The target is a nucleotidyltransferase from Bacillota, and the binder is a small helical protein of 94 residues.

Target sequence: MDNREISERINRFVESVIPEYNPEKIVLYGSYAKGTNNENSDIDIAIIVDEVKGSFLEKEARLYKIRRNIDSNIEPILIEKNSDRSGFLNHILSYGQILFSR

Starting binder sequence: MLKPPSPEVKELIKEMAKELAEIEKKDEEAYEKVLGLVKFFAKFVLEEGPDNENLAQIGKLHVLERAEKAGFNEEELKALELIFKIVEKYRKEQ

Backbone model:
Amino acid sequence: MDNREISERINRFVESVIPEYNPEKIVLYGSYAKGTNNENSDIDIAIIVDEVKGSFLEKEARLYKIRRNIDSNIEPILIEKNSDRSGFLNHILSYGQILFSR
Amino acid sequence: MLKPPSPEVKELIKEMAKELAEIEKKDEEAYEKVLGLVKFFAKFVLEEGPDNENLAQIGKLHVLERAEKAGFNEEELKALELIFKIVEKYRKEQ
């Protein structure tokens, strides 16, 4: 799959996520953002929201249902923007590609 | 490019496989959640480079935060402790 096909699939995923999650940002990180990816690499995408209401696990599982009709290599992760005790969000923002910003 | 695991790392992997099998027998949904975090941690740390201690710590704390949100019990947390040990030893052997 070439870069144009991957970009199209990423854009379809982003467009599907926005109305359901009202995210602040959607960020591409990992090997695809660094340019070190191969055909077996996951497409790592972080969905950054203000807060998650209700079940965090159900909201994250819904992201896997959305990707199912687009590309099974997409690996979504749901992050609350004000909960970065580990520094993981700060880390991926330091190099990640912003796919969407409100 | 990664070297095969040492006998010490292989023994830890066997121990983790036993813990995962016990979790799966009790609750397949819990098994999938634990396995997902195990795979995430290994991928994140090893992809960022085996000599990056700061990223290993970030990954560990991130996974523990997610386990807390998911309400992991002691058995599930033990599986995470094992993958932390496995990855630490394995990356230092590279």

The structures are modelled, and every gain, loss or unchanged result described here is likewise a computational estimate, not a measurement.

Once the isoleucine 58 to histidine variant is adopted, the binder is predicted to bind the target much more loosely. The parent therefore stays as it was. Ile58 sits on the binder's third helix, where its greasy side chain rests against Phe88 of the target. The model cannot place His58 with any confidence, so there are no new contacts to read. The likeliest reason is that a polar ring is a poor substitute for an aliphatic side chain facing a phenylalanine.

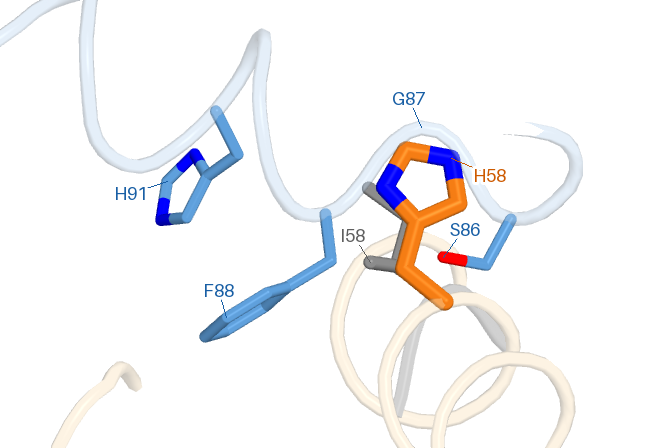
Isoleucine 58 to histidine, with the old side chain in gray, the new one in orange, and target residues Ser86, Gly87, Phe88 and His91 in blue. These views use one predicted model apiece and draw its polar contacts as dashes; the text follows the consensus of the predictions, so the two can differ.

When arginine 66 to glutamine is introduced into the parent, predicted binding to the target improves, and this mutant becomes the new parent. Arg66, also on the third helix, forms a salt bridge with the target's Glu60 and lies against Ile77. Gln66 gives up the salt bridge, but it keeps Ile77, adds contact with Phe56 and hydrogen-bonds to the backbone of Leu78. A neutral amide probably suits this mixed surface, since it can satisfy a backbone group while lying against nonpolar side chains.

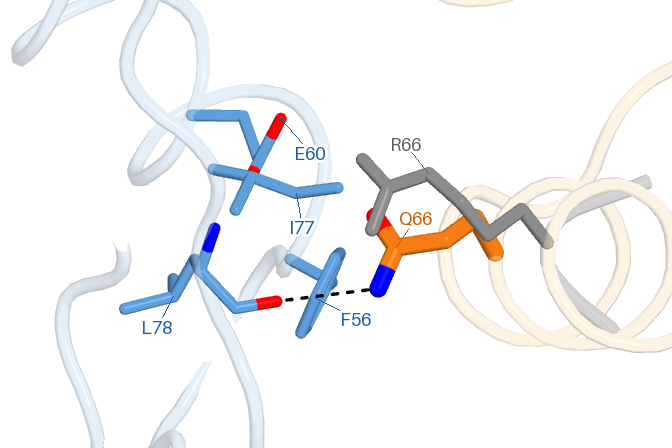
Arginine 66 to glutamine, shown with target residues Phe56, Glu60, Ile77 and Leu78.

By the model's reckoning, the isoleucine 58 to histidine variant, now tried beside Gln66, is a far weaker binder than the parent. It is not kept. Ile58 still covers the target's Phe88 in the parent, and once again the histidine has no reliable placement. The new neighbor at 66 does not change the result, which fits the idea that this position calls for a nonpolar side chain.

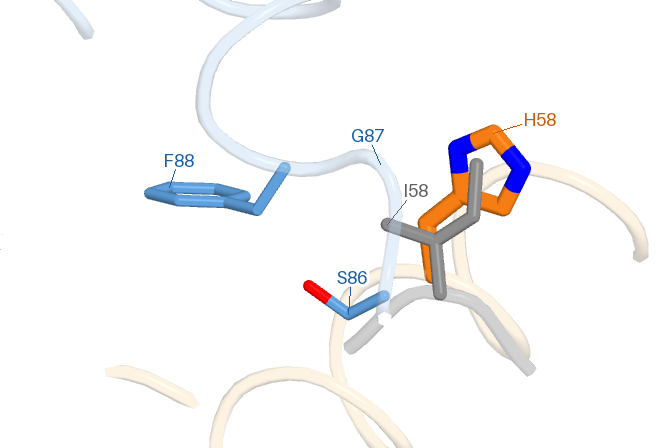
Isoleucine 58 to histidine in the Gln66 background, shown with target residues Ser86, Gly87 and Phe88.

Once the lysine 33 to valine variant is adopted, the binder is expected to bind the target far more tightly, and the replacement is carried forward. Lys33, on the second helix, touches Leu57 and Glu60 of the target and pairs its charge with Glu60. Val33 loses that salt bridge but nestles against Leu57, Glu60 and Ala61. A compact nonpolar side chain plausibly suits the Leu57 and Ala61 surface better than a long charged one. Other contacts shift too: the binder's Glu29 now forms a salt bridge with the target's Lys65, Lys39 forms one with Glu75, and Glu32 rests on Tyr64.

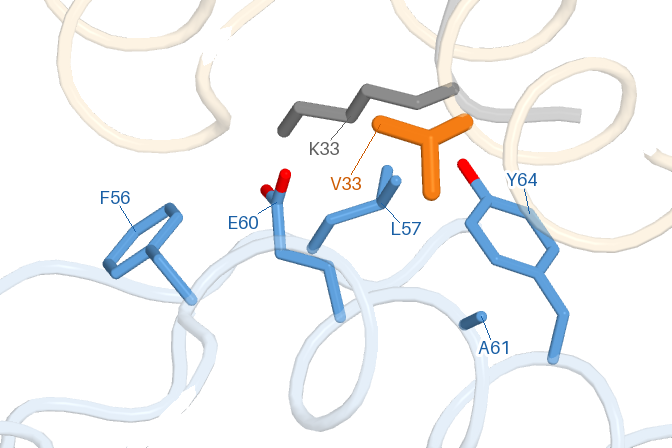
Lysine 33 to valine, shown with target residues Phe56, Leu57, Glu60, Ala61 and Tyr64.

When glutamate 32 to tyrosine is introduced into the parent, predicted binding holds steady, so the parent is unchanged. Glu32 lies on the second helix against the target's Tyr64, and Tyr32 makes the same contact. Swapping an acid for an aromatic ring leaves the set of contacts as it was, which is consistent with the flat result.

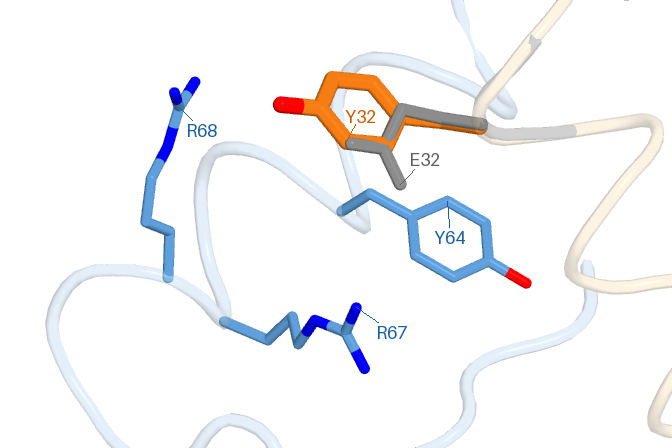
Glutamate 32 to tyrosine, shown with target residues Tyr64, Arg67 and Arg68.

By the model's reckoning, the glutamate 29 to histidine variant is about as good a binder as the parent, which remains in place. Glu29, near the start of the second helix, touches the target's Ala61 and forms a salt bridge with Lys65, but it also sits close to the like-charged Glu58. His29 loses the salt bridge, keeps Ala61 and gains a hydrogen bond to Glu58. One polar interaction appears to make up for the other.

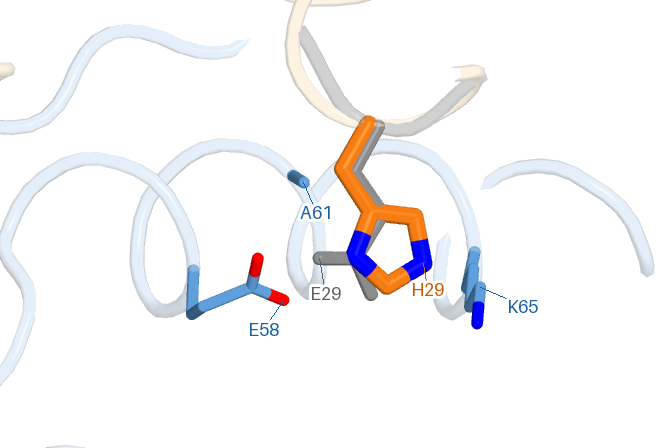
Glutamate 29 to histidine, shown with target residues Glu58, Ala61 and Lys65.

Once the variant carrying glutamate 68 to aspartate and lysine 69 to methionine is adopted, the binder is predicted to bind the target about as before. Neither replacement is kept. On the third helix, Glu68 pairs with the target's Arg85, while Lys69 covers Phe56, forms a salt bridge with Glu80 and hydrogen-bonds to Ser83. The shorter Asp68 holds no steady contact, and Met69 retains only Phe56. The loss of so many polar contacts at no predicted cost suggests that they contribute little on balance, though the pair cannot say what each replacement does alone.

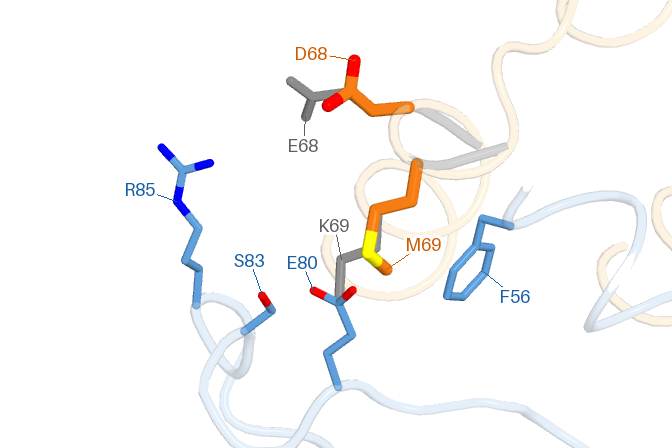
Lysine 69 to methionine and glutamate 68 to aspartate, shown with target residues Phe56, Glu80, Ser83 and Arg85.

When aspartate 27 to alanine and glycine 36 to isoleucine are introduced together into the parent, predicted binding declines sharply, and both are dropped. Asp27, in the loop before the second helix, only grazes the target's Leu57, and Ala27 has no lasting contact. Gly36, on the second helix, lies at the edge of Tyr64 and Glu75, and Ile36 presses more fully on Tyr64. The contacts alone do not explain so large a loss; added bulk at 36 is a possible cause, but this mutant does not separate the two changes.

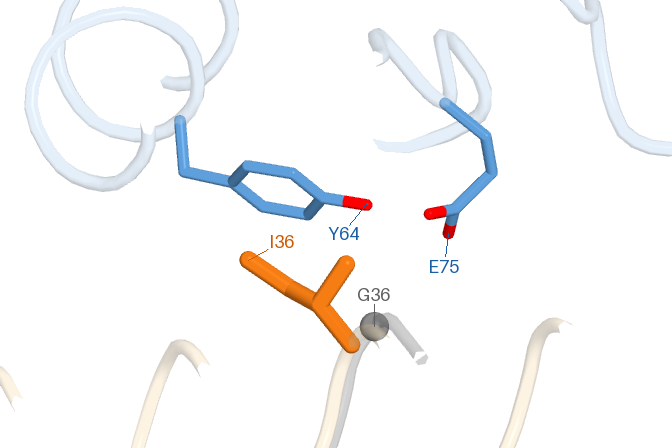
Glycine 36 to isoleucine, shown with target residues Tyr64 and Glu75.

By the model's reckoning, the variant with glycine 36 to valine and lysine 69 to tyrosine is a far weaker binder than the parent, which is retained. Val36 rests on the target's Tyr64, where glycine makes only slight contact. Tyr69 still covers Phe56 and hydrogen-bonds to Ser83, but the salt bridge from Lys69 to Glu80 is gone. The binder's Glu32 also loses its contact with Tyr64, perhaps because the bulkier residue at 36 disturbs the packing there. The blame cannot be divided between the two replacements from this mutant.

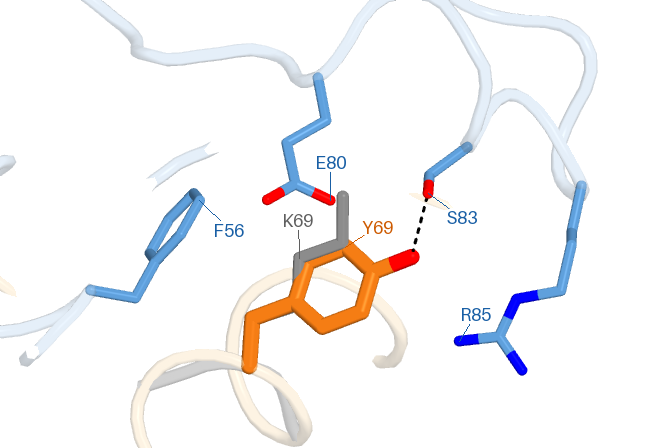
Lysine 69 to tyrosine, shown with target residues Phe56, Glu80, Ser83 and Arg85.

Once the isoleucine 58 to lysine variant is adopted, the binder is predicted to bind the target more loosely, so isoleucine stays. Lys58 does reach the target, lying against Gly87 and Phe88, and salt-bridge and packing contacts to Asp42 appear from the binder's Lys39 and Lys43. Even so, the computed result is a loss. A charged side chain is probably a poor match for Phe88, even when it can lie alongside the ring.

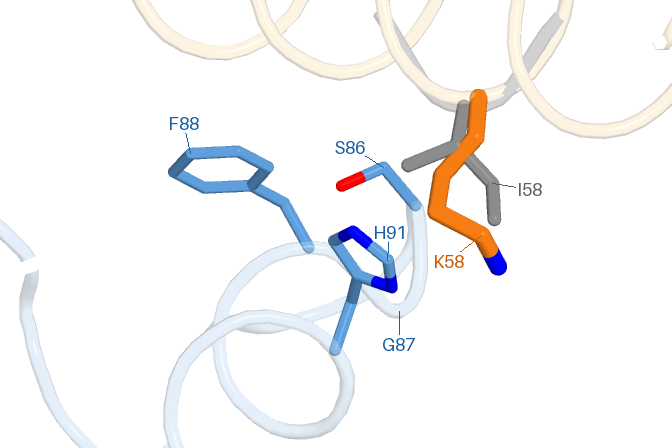
Isoleucine 58 to lysine, shown with target residues Ser86, Gly87, Phe88 and His91.

When glycine 36 to leucine is introduced into the parent, predicted binding declines by a wide margin, and glycine is retained. Leu36 contacts Glu60 and Tyr64 of the target, more than glycine manages. Meanwhile, the binder's Glu32 loses Tyr64 and Gln66 loses its hydrogen bond to Glu60. This replacement stands alone, so the loss belongs to position 36. A side chain here seems to take up room the interface needs, although the contacts do not show a clash directly.

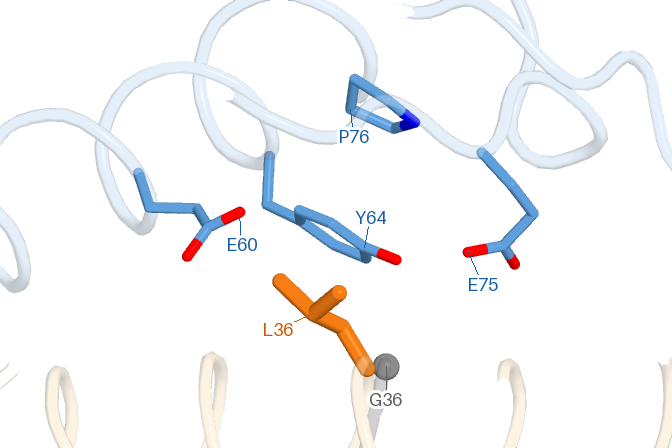
Glycine 36 to leucine, shown with target residues Glu60, Tyr64, Glu75 and Pro76.

By the model's reckoning, the alanine 70 to glutamate variant is a weaker binder than the parent, and it is set aside. Ala70, on the third helix, makes a small nonpolar contact with the target's Leu57. Glu70 touches Phe56 and Leu57 and hydrogen-bonds to the backbone of Leu57, but it also brings a negative charge close to Glu60. That repulsion may outweigh the added contacts.

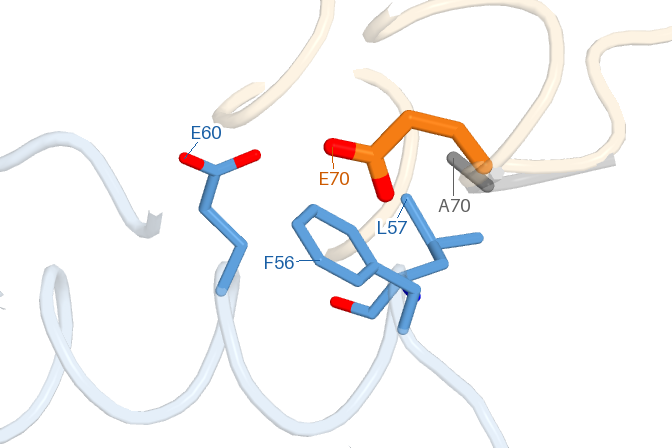
Alanine 70 to glutamate, shown with target residues Phe56, Leu57 and Glu60.

Once the glutamate 29 to tyrosine variant is adopted, the binder is predicted to bind the target more loosely, and the parent keeps its glutamate. Tyr29 still lies on the target's Ala61, but the salt bridge to Lys65 is lost and no polar contact replaces it. That differs from histidine at the same position, which gains a hydrogen bond to Glu58 and comes out even. A polar partner seems to matter here.

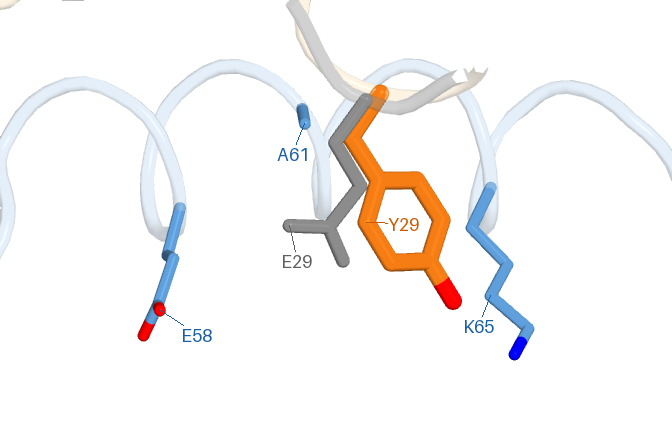
Glutamate 29 to tyrosine, shown with target residues Glu58, Ala61 and Lys65.

When glutamate 29 to aspartate and histidine 62 to phenylalanine are introduced together into the parent, predicted binding improves, and both are carried forward. Asp29 keeps Ala61 and the salt bridge to the target's Lys65, and is no longer listed close to Glu58. On the third helix, Phe62 covers the same three target residues as His62: Ile77, Ile79 and Phe88. A fully nonpolar ring plausibly suits that greasy patch better than histidine, but the gain belongs to the pair, and neither replacement is tested alone.

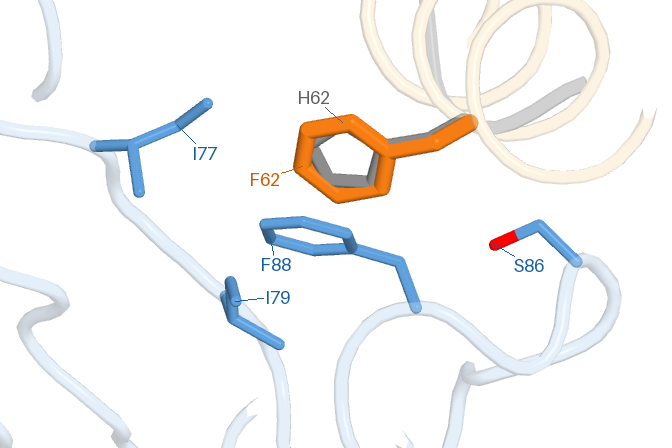
Histidine 62 to phenylalanine, shown with target residues Ile77, Ile79, Ser86 and Phe88.

By the model's reckoning, the variant with glutamate 32 to tyrosine and lysine 43 to arginine is about as good a binder as the parent, which does not change. Tyr32 stays on the target's Tyr64 and adds a hydrogen bond to Arg68. On the second helix, Arg43 keeps Lys43's salt bridges with Asp42 and Asp44 and also lies against Asp42. The positive charge is preserved, which may be why little changes, while the binder's Asp29 now sits close to the like-charged Glu58.

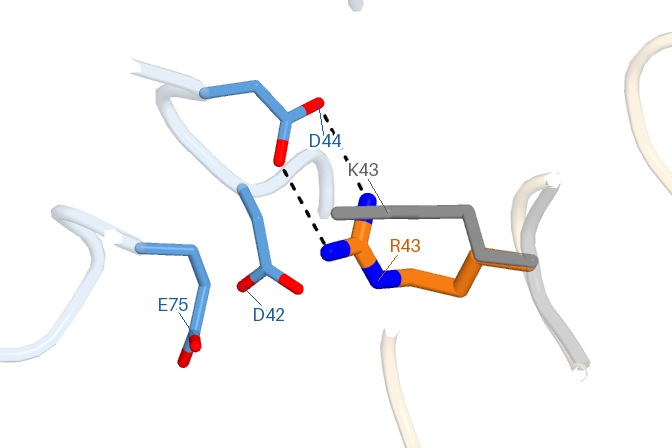
Lysine 43 to arginine, from the mutant that also changes residue 32, shown with target residues Asp42, Asp44 and Glu75.

Once the lysine 43 to arginine variant is adopted by itself, the binder is predicted to bind the target about as before, and lysine is kept. Arg43 again pairs with both Asp42 and Asp44 and rests on Asp42. Either basic side chain appears to meet the need of this acidic spot.

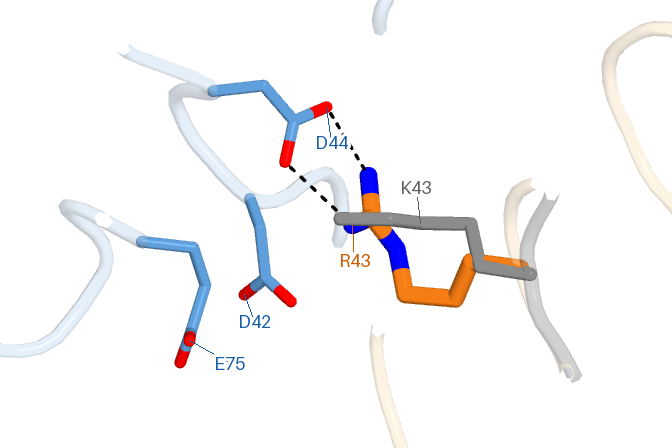
Lysine 43 to arginine as a single replacement, shown with target residues Asp42, Asp44 and Glu75.

When aspartate 27 to asparagine and lysine 43 to arginine are introduced into the parent, predicted binding holds steady, and neither is kept. Asn27 grazes the target's Leu57 just as Asp27 does, and Arg43 retains both salt bridges. The binder's Glu65 loses its packing on Arg85, and Asp29 again lies near Glu58, without visible effect on the prediction. Residue 27 has so little contact that losing its charge would not be expected to matter much.

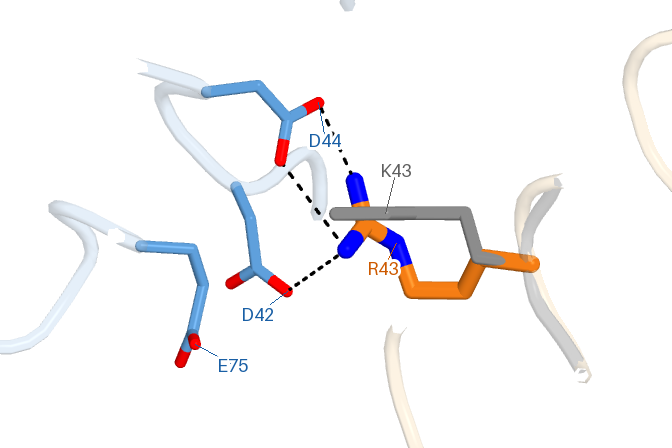
Lysine 43 to arginine, from the mutant that also changes residue 27, shown with target residues Asp42, Asp44 and Glu75.

By the model's reckoning, the glutamate 32 to tyrosine variant, now in the background of Asp29 and Phe62, is about as good a binder as the parent, so glutamate remains. Tyr32 covers Tyr64 and Lys65 of the target and hydrogen-bonds to Arg68. These extra contacts bring no predicted gain, and the contacts do not say why.

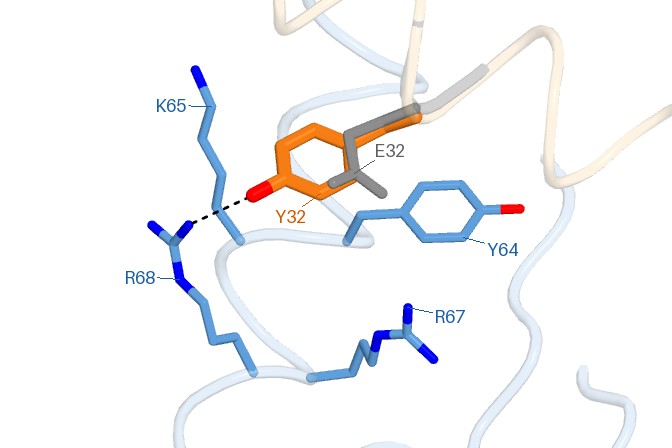
Glutamate 32 to tyrosine in the Asp29 and Phe62 background, shown with target residues Tyr64, Lys65, Arg67 and Arg68.

Once the variant with valine 33 to lysine and phenylalanine 62 to isoleucine is adopted, the binder is predicted to bind the target far more loosely, and both replacements are rejected. Lys33 regains a salt bridge with the target's Glu60 but loses Ala61. Ile62 holds only Phe88, giving up Ile77 and Ile79. Reduced nonpolar contact at both positions is a reasonable explanation, though their separate shares are unknown. The binder's Asp29 also loses its salt bridge to Lys65.

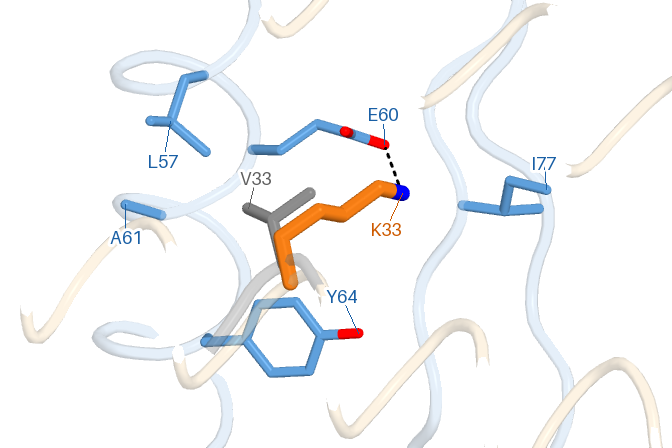
Valine 33 to lysine, shown with target residues Leu57, Glu60, Ala61, Tyr64 and Ile77.

The best design overall is thus the parent carrying Asp29, Val33, Phe62 and Gln66, which is predicted to bind far better than the starting binder.

Final binder sequence: MLKPPSPEVKELIKEMAKELAEIEKKDEDAYEVVLGLVKFFAKFVLEEGPDNENLAQIGKLFVLEQAEKAGFNEEELKALELIFKIVEKYRKEQ

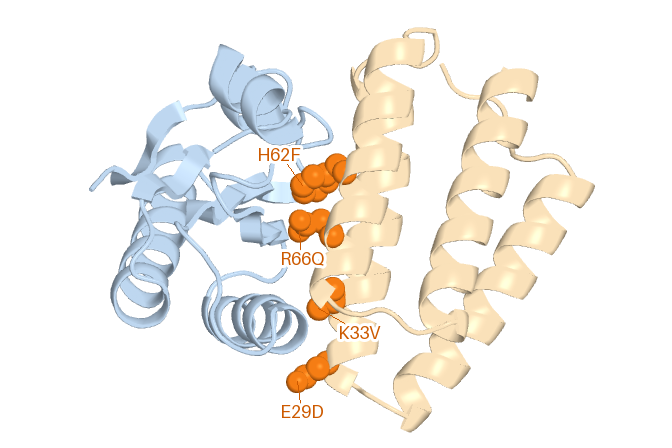
The whole final complex, with the target in pale blue, the binder in pale orange, and the side chains that differ from the start as orange spheres.

Taken together, the predictions favor a binder that sets two helices against a largely nonpolar surface and places charge only where the target offers a partner. On the third helix, position 58 wants an aliphatic side chain against the target's Phe88; histidine and lysine both lose there. Position 62 probably wants a large aromatic one across Ile77, Ile79 and Phe88, but it was changed only alongside other residues. Position 66 favors glutamine over arginine, and position 70 favors small alanine over glutamate near Glu60.

On the second helix, position 33 favors compact, nonpolar valine against Leu57 and Ala61. Position 36 should stay glycine, since every larger side chain tried there comes with a large predicted loss, and leucine does so alone. Position 43 needs a positive charge facing Asp42 and Asp44, and lysine and arginine serve equally. Position 29 does best with a side chain that can make a polar contact with Lys65 or Glu58; tyrosine, which makes neither, loses. Position 32 tolerates either glutamate or tyrosine. Phe40, Phe44, Leu55 and Leu61 also contact the target, but they were never varied, so their importance is untested.

What to avoid, then, is polar or charged groups facing Phe88, bulk at position 36, and negative charge beside Glu60. Nor is a longer list of contacts a reliable guide: several mutants gain contacts and are still predicted to bind no better, or worse.